The target was a cupin domain-containing protein from Pseudomonas: MITPRKIALAMMLVSAGTVNASDESQVSIPDYAALQWRPLPNSGAIITYANLSAELTGKGPYTALIKVRRGTRAFAHAHSASISKVVLEGTVFTVVDGIRAEHPKGSVLHFPGGVAHQSGCISAVNCLLYVNQAQGYDVQLTPKAP

The starting design was a 68-residue minibinder: MKKNLTKEEMEQIVDDFIEYLKEKAKEKGISLPAAYWINRGEADVYKFGFDDKDADRFYELLFARLYQ

The site centered on the target's Arg73 and Ala74, in a strand, and Phe75, in the adjoining loop. Around them lay target loops carrying Asn42 and Ser43, Arg69 and Arg70, and the stretch from Val139 to Ala145. The binder met this surface with its second and third helices and the loop between them. All structures and binding effects described here were computed, not measured. Each candidate was made from the best design so far, called the parent, and compared with it.

The first candidate changed the binder's aspartate 44 to tyrosine and phenylalanine 63 to tryptophan. Asp44, in the connecting loop, had formed a salt bridge with target Arg69, while Phe63, on helix 3, had rested against target Arg73, Ala74, Phe75 and Gln118. The variant was predicted to lose affinity and could not be placed reliably on the target. A lost charge pair or crowding by the larger ring could have been responsible.

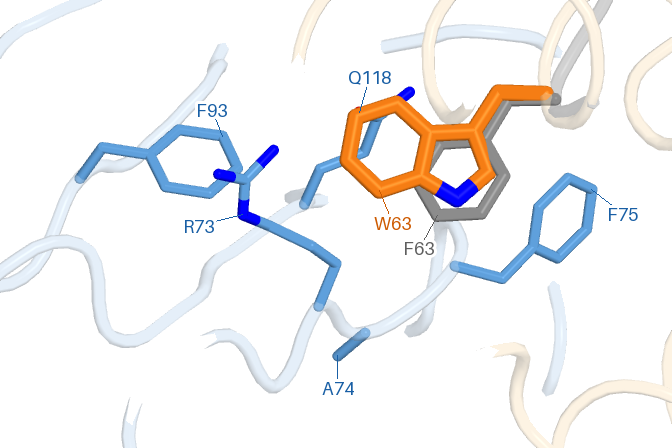
Phenylalanine 63 to tryptophan, overlaid on the parent's pose, with the old side chain gray, the new one orange and target residues, including Arg73, Phe75 and Gln118, blue. Only one of the repeated predictions is pictured each time, with dashes for its possible hydrogen bonds; the description keeps to bonds found in a majority of the models.

Next came isoleucine 38 to glutamate, at a helix 2 position that touched target Asn42. Predicted affinity stood about level with that of the parent, which was kept. Glu38 still lay against Asn42, suggesting that this pose could accommodate a polar side chain there, although binder Phe63 lost touch with target Gln118.

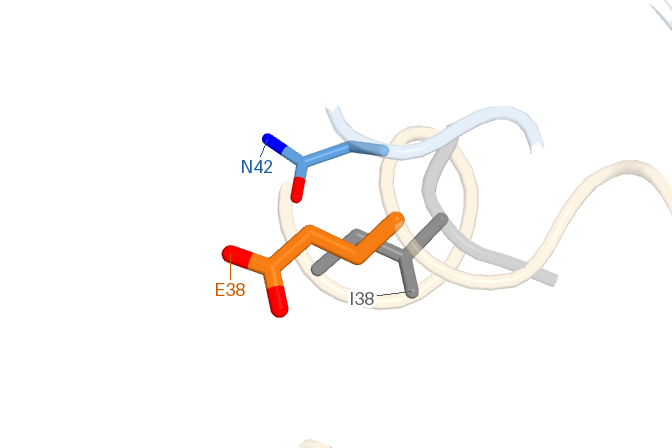
Isoleucine 38 to glutamate, beside target Asn42.

Near the end of helix 3, tyrosine 67 was changed to arginine. The tyrosine had contacted target Phe75, Ala76, Lys144 and Ala145 and hydrogen-bonded to Gln118. The candidate roughly tied with the parent on computed affinity and was not adopted. Arg67 preserved the Phe75 and Ala145 contacts and the bond to Gln118, so its flat guanidinium group may have stood in for the ring.

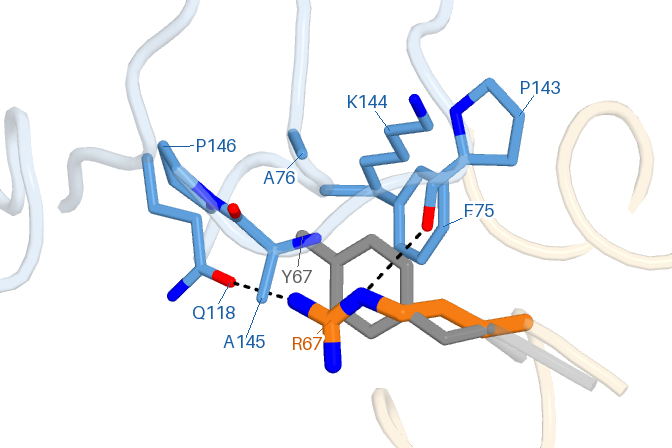
Tyrosine 67 to arginine, with target Phe75, Gln118, Lys144 and Ala145.

Tryptophan 37 to tyrosine altered a helix 2 residue that spread across target Ala74, Phe75, His77, Val139 and Leu141. Modelled binding deteriorated. No dependable pose emerged, but a rigid ring tipped with a hydroxyl may have been a poor match for this largely nonpolar patch.

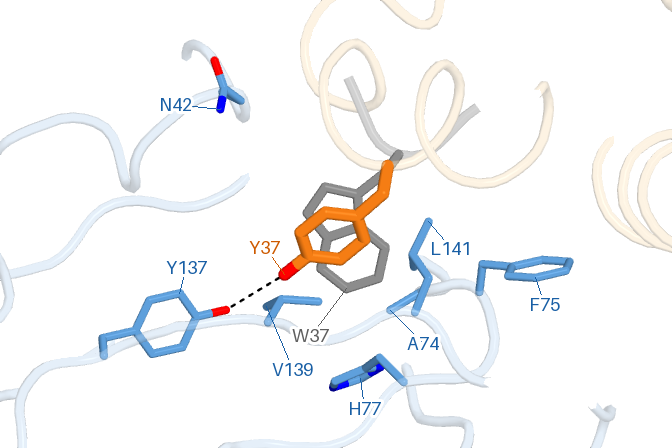
Tryptophan 37 to tyrosine, among target Ala74, Phe75, His77, Val139 and Leu141.

Another candidate paired tryptophan 37 to tyrosine with alanine 55 to leucine. Unlike Trp37 on its nonpolar patch, Ala55 in helix 3 had no lasting contact with the target. This variant was also expected to lose affinity, and its placement was again uncertain. The leucine evidently did not make up for the tyrosine.

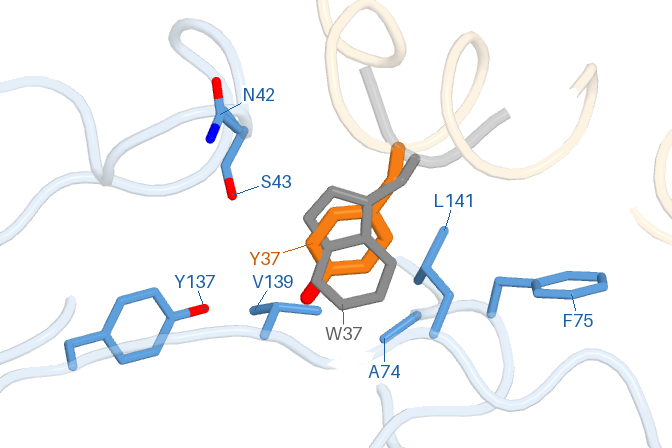
Tryptophan 37 to tyrosine in the double variant, near target Asn42, Phe75, Val139 and Leu141.

Leucine 5 to phenylalanine was then combined with tyrosine 67 to arginine. Leu5, in a loop near the binder's N terminus, had no regular target partner, whereas Tyr67 lay against target Phe75 and bonded to Gln118. Computed affinity stood above the parent's, and both changes were carried forward. Phe5 made no consistent target contact, and Arg67 touched Phe75 and Ala145 without the Gln118 bond. Since the arginine alone had tied, the gain seemed to require Phe5, by itself or together with Arg67. The contacts did not show why.

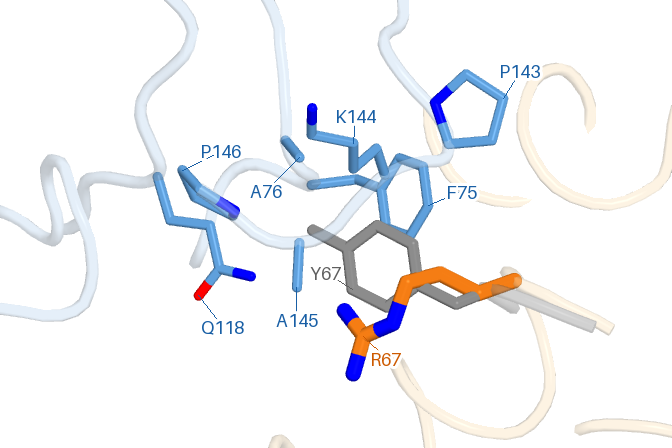
Tyrosine 67 to arginine in the candidate carrying Phe5, with target Phe75, Gln118 and Ala145.

The following candidate changed tyrosine 46 to leucine and alanine 55 to leucine. Tyr46, in the connecting loop, had leaned on target Arg70 and Gly71, and Ala55 had only grazed target Arg73. Against the parent, the pair lost on predicted affinity. Leu55 reached Gly71, but Leu46 held no stable contact, and binder Arg40 lost its hydrogen bond to target Ser43. Giving up the tyrosine's reach may have outweighed the new packing, though neither change was tested alone.

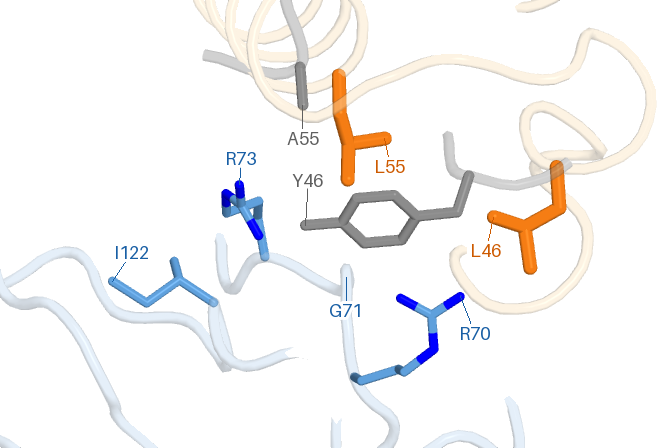
Tyrosine 46 to leucine and alanine 55 to leucine, with target Arg70, Gly71 and Arg73.

Glutamate 60 to aspartate shortened a helix 3 side chain that had no persistent contact with the target. Predicted binding improved, and this became the parent. Asp60 showed no steady contact in this model either. Elsewhere, binder Trp37 gained a hydrogen bond to the backbone of target Asn42, while binder Arg40 lost its bond to target Ser43. The shorter acid may have subtly altered how the binder settled, but these contacts gave no clear explanation.

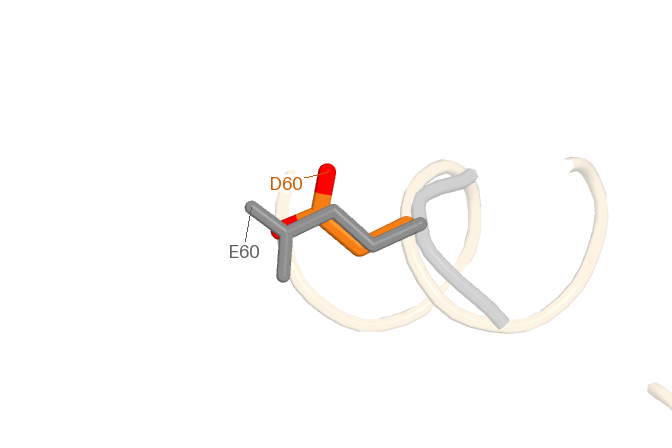
Glutamate 60 to aspartate, with no target residue near enough to be drawn.

On helix 2, alanine 34 to lysine put a long, charged side chain where a methyl group had just brushed target Leu141. The variant was predicted to lose a great deal of affinity. Lys34 itself scarcely met Leu141. New contacts appeared, including a salt bridge from binder Asp52 to target Arg70, but binder Tyr36, Trp37 and Gly41 lost their hydrogen bonds to target Arg73, Asn42 and Arg69, respectively. The lysine probably disturbed the seating of the helix.

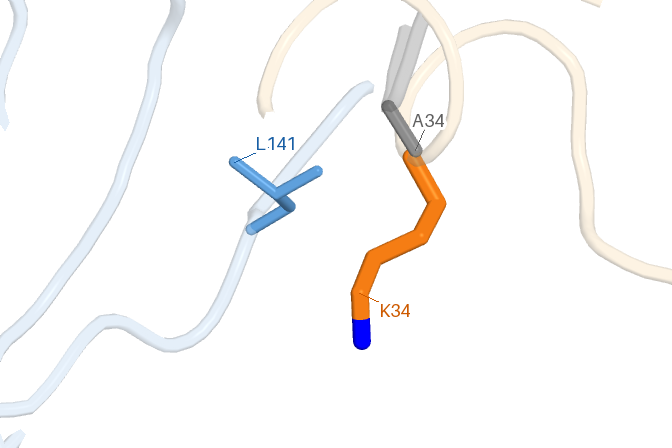
Alanine 34 to lysine, beside target Leu141.

Isoleucine 38 to glutamate was tried on the current parent, where Ile38 still touched target Asn42. Modelled affinity stood far below the parent's. Glu38 hardly reached Asn42, and although binder Asp44 gained a salt bridge with target Arg69, the hydrogen bonds from binder Gly41 to Arg69 and from binder Tyr59 to target Gly71 disappeared. The same change had been neutral in the starting design, so its cost apparently depended on the rest of the binder.

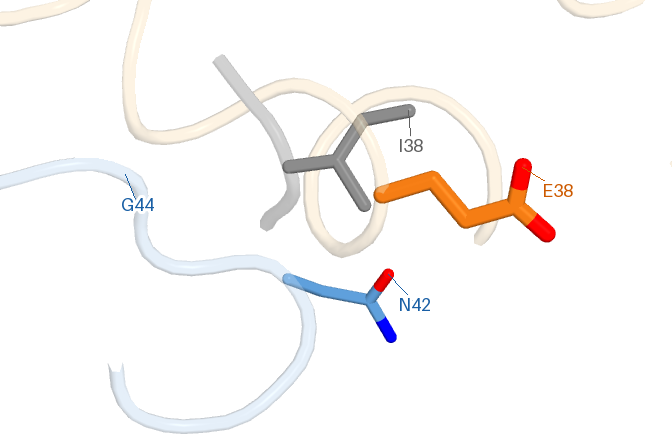
Isoleucine 38 to glutamate, with target Asn42 and Gly44.

Arginine 67 to lysine kept the positive charge of a residue lying against target Phe75, Pro143, Lys144 and Ala145. The candidate lost heavily to the parent on computed affinity, and no trustworthy pose was found. With tyrosine and arginine about equal here earlier, a broad, flat end group seemed to matter more than charge.

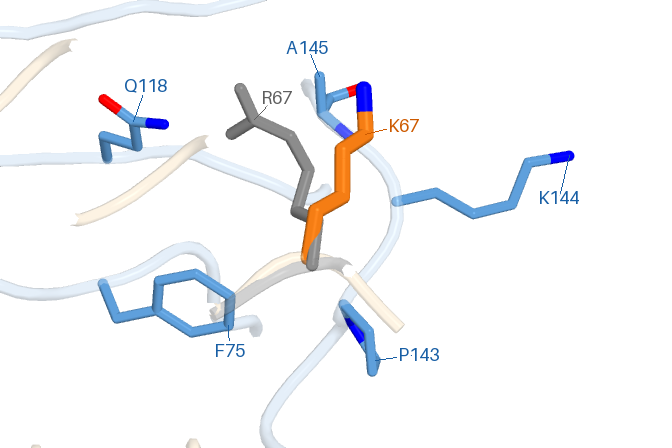
Arginine 67 to lysine, overlaid on the parent's pose, with target Phe75, Pro143, Lys144 and Ala145.

Tryptophan 37 was next changed to methionine. Its ring had covered target Ala74, Phe75, His77, Val139 and Leu141, and the residue had hydrogen-bonded to the backbone of Asn42. Predicted binding improved greatly, and Met37 was carried forward. It kept the contacts with Ala74, Phe75 and Leu141 and formed a backbone-to-backbone hydrogen bond with target Gly44, while binder Arg40 gained contact with Ala74. A slimmer, flexible nonpolar chain plausibly let the helix sit closer, which the rigid tyrosine may not have allowed.

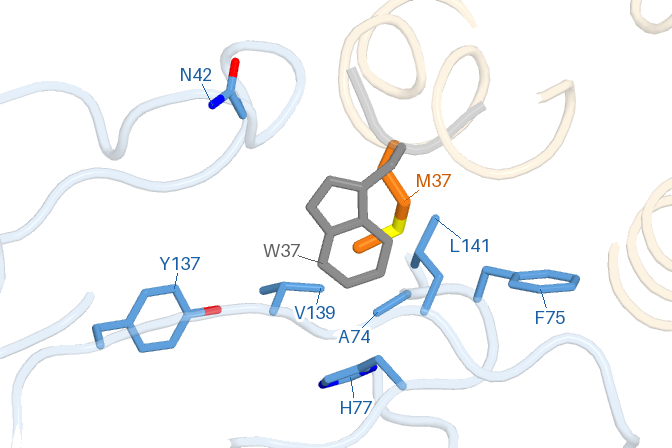
Tryptophan 37 to methionine, among target Asn42, Ala74, Phe75 and Leu141.

Aspartate 60 to glutamine followed. In the parent carrying Met37, Asp60 formed a salt bridge with target Arg100. The variant was expected to lose affinity. Gln60 found no lasting partner, and although binder Asp56 paired with Arg100 and binder Tyr46 reached target Gly71, these did not compensate. As aspartate had also outperformed glutamate, both short length and negative charge probably counted here.

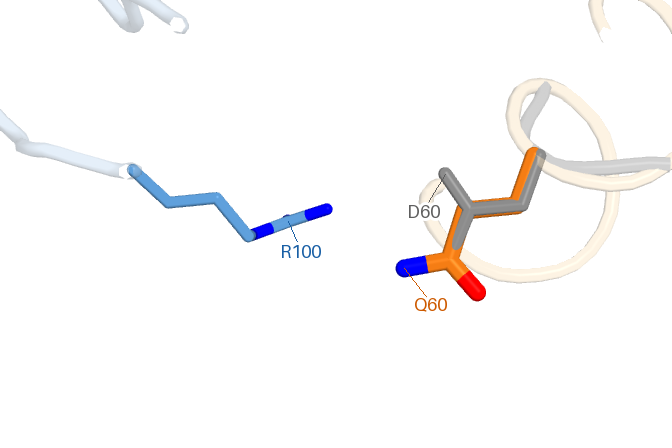
Aspartate 60 to glutamine, beside target Arg100.

Leucine 66 to lysine changed a helix 3 residue that sat against target Phe75. Predicted affinity stood far below that of the parent. Lys66 made no stable contact, and the binder shifted. It picked up interactions with target Asn42, Ser43 and His77, but binder Tyr36 and Met37 lost their hydrogen bonds to target Arg73 and Gly44, and Ile38 left Asn42. The leucine had likely helped hold the pose by shielding the Phe75 ring, a job poorly suited to a charged group that prefers water.

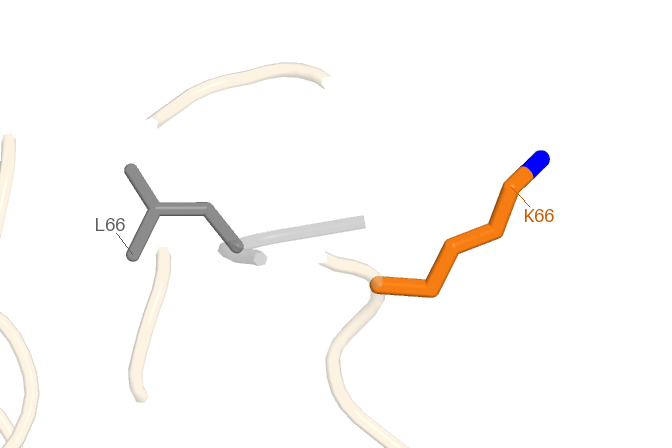
Leucine 66 to lysine, with the parent overlaid on the candidate's pose and no target residue near enough to be drawn.

Proline 33 to methionine and isoleucine 38 to asparagine came together on helix 2. Pro33 had touched target Phe75, and Ile38 target Asn42. Against the parent, this candidate lost by a wide margin on modelled affinity, and its position on the target was unresolved. Losing the proline's compact ring or the isoleucine's nonpolar bulk might explain that, but the effects could not be separated.

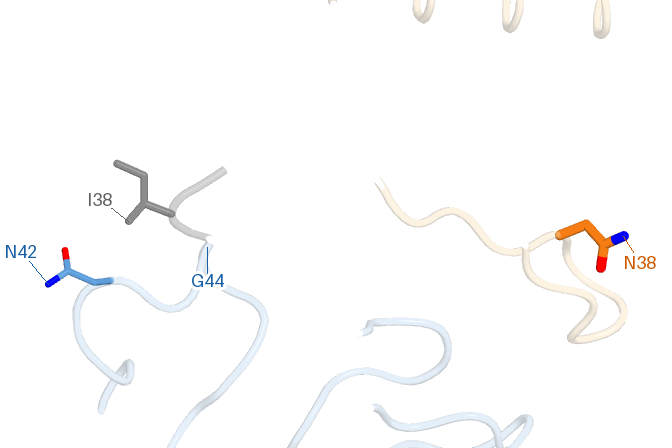
Isoleucine 38 to asparagine, overlaid on the parent's pose, with target Asn42 and Gly44.

Methionine 37 to asparagine was paired with tyrosine 46 to threonine. Met37 had nestled against target Ala74, Phe75 and Leu141, while Tyr46 had lain on target Arg70 and bonded to the backbone of Ser123. Computed binding deteriorated sharply. Asn37 kept the backbone bond to target Gly44 and added one to Asn42, but the nonpolar packing was gone, and Thr46 only skimmed Arg70. Extra hydrogen bonding apparently could not replace the surface that the two larger side chains had covered.

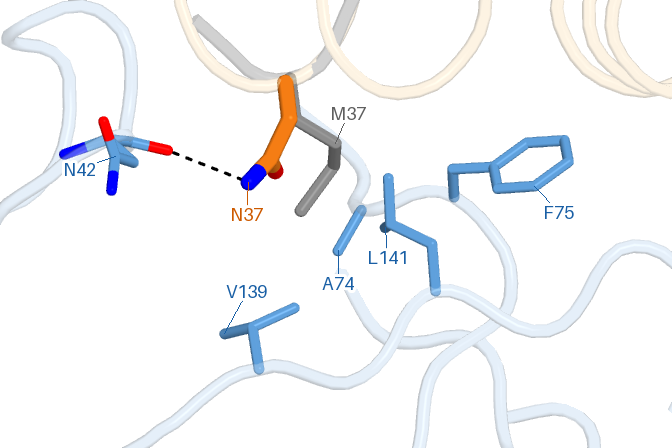
Methionine 37 to asparagine, among target Asn42, Ala74, Phe75 and Leu141.

Arginine 40 to alanine trimmed a helix 2 residue that hydrogen-bonded to the backbones of target Ser43 and Arg73 and touched Ile46 and Ala74. The variant was predicted to lose affinity. Ala40 retained only the Ile46 contact, and binder Met37 and Gly41 both lost their backbone bonds to target Gly44. By bridging separate stretches of the target, the arginine probably held its own neighbors in place too.

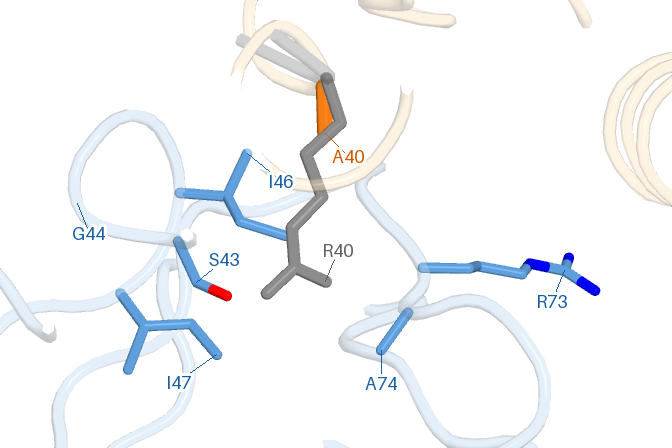
Arginine 40 to alanine, with target Ser43, Gly44, Ile46, Arg73 and Ala74.

Proline 33 to glutamine replaced the small ring that rested on target Phe75. Computed affinity stood below the parent's. Gln33 still touched Phe75, so the contacts did not account for the drop. Proline may have offered a better nonpolar face, or helped to shape that end of helix 2.

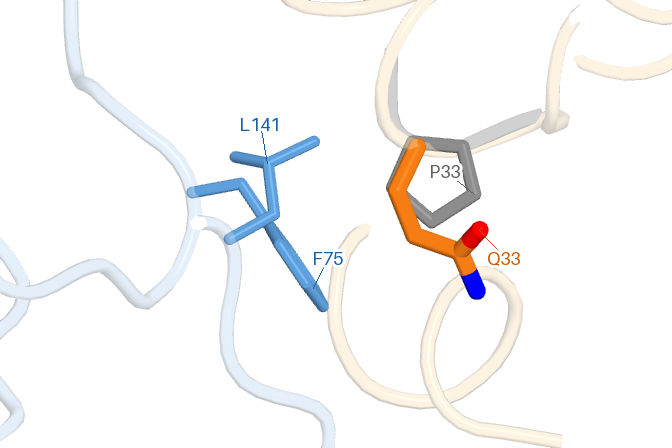
Proline 33 to glutamine, with target Phe75 and Leu141.

The best design overall was the candidate that introduced Met37: MKKNFTKEEMEQIVDDFIEYLKEKAKEKGISLPAAYMINRGEADVYKFGFDDKDADRFYDLLFARLRQ

It carried leucine 5 to phenylalanine, tryptophan 37 to methionine, glutamate 60 to aspartate and tyrosine 67 to arginine. It was predicted to bind far better than the starting design, with a confidently modelled interface.

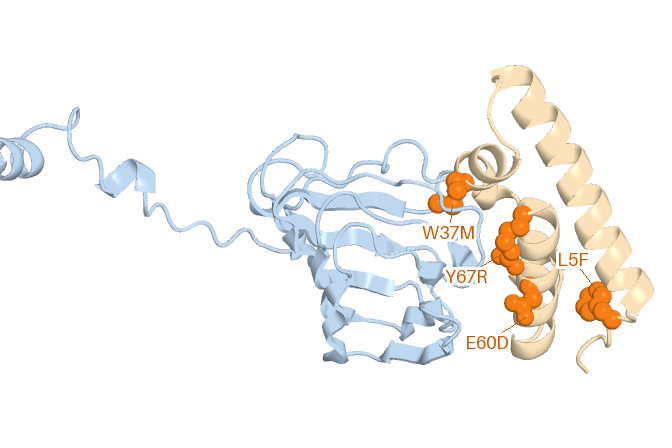
The whole final complex, with the target pale blue, the binder pale orange and the side chains that differ from the start as orange spheres.

Taken together, the predictions favored a binder that surrounded target Phe75 with nonpolar or flat side chains, supplied by Pro33, Tyr36, Met37, Phe63, Leu66 and Arg67. Binder position 37 did best with flexible methionine, and position 67 accepted arginine or tyrosine. Around that core, they favored keeping the hydrogen bonds from binder Tyr36, Met37, Arg40, Gly41, Tyr46 and Tyr59 to the target's backbone, with aspartates at 56 and 60 facing target Arg73 and Arg100. Phenylalanine at binder position 5 appeared helpful alongside Arg67, for reasons the interface did not reveal.

The predictions argued against lysine at binder positions 34, 66 and 67, tyrosine at 37, glutamine at 33 or 60, alanine at 40 and, once the design had improved, glutamate at 38. Asparagine at 37 and smaller residues at 46 also fared poorly, though only paired changes tested them. New polar contacts were generally not enough to offset the loss of packing around target Phe75 or of the hydrogen bonds that seated the binder's second helix.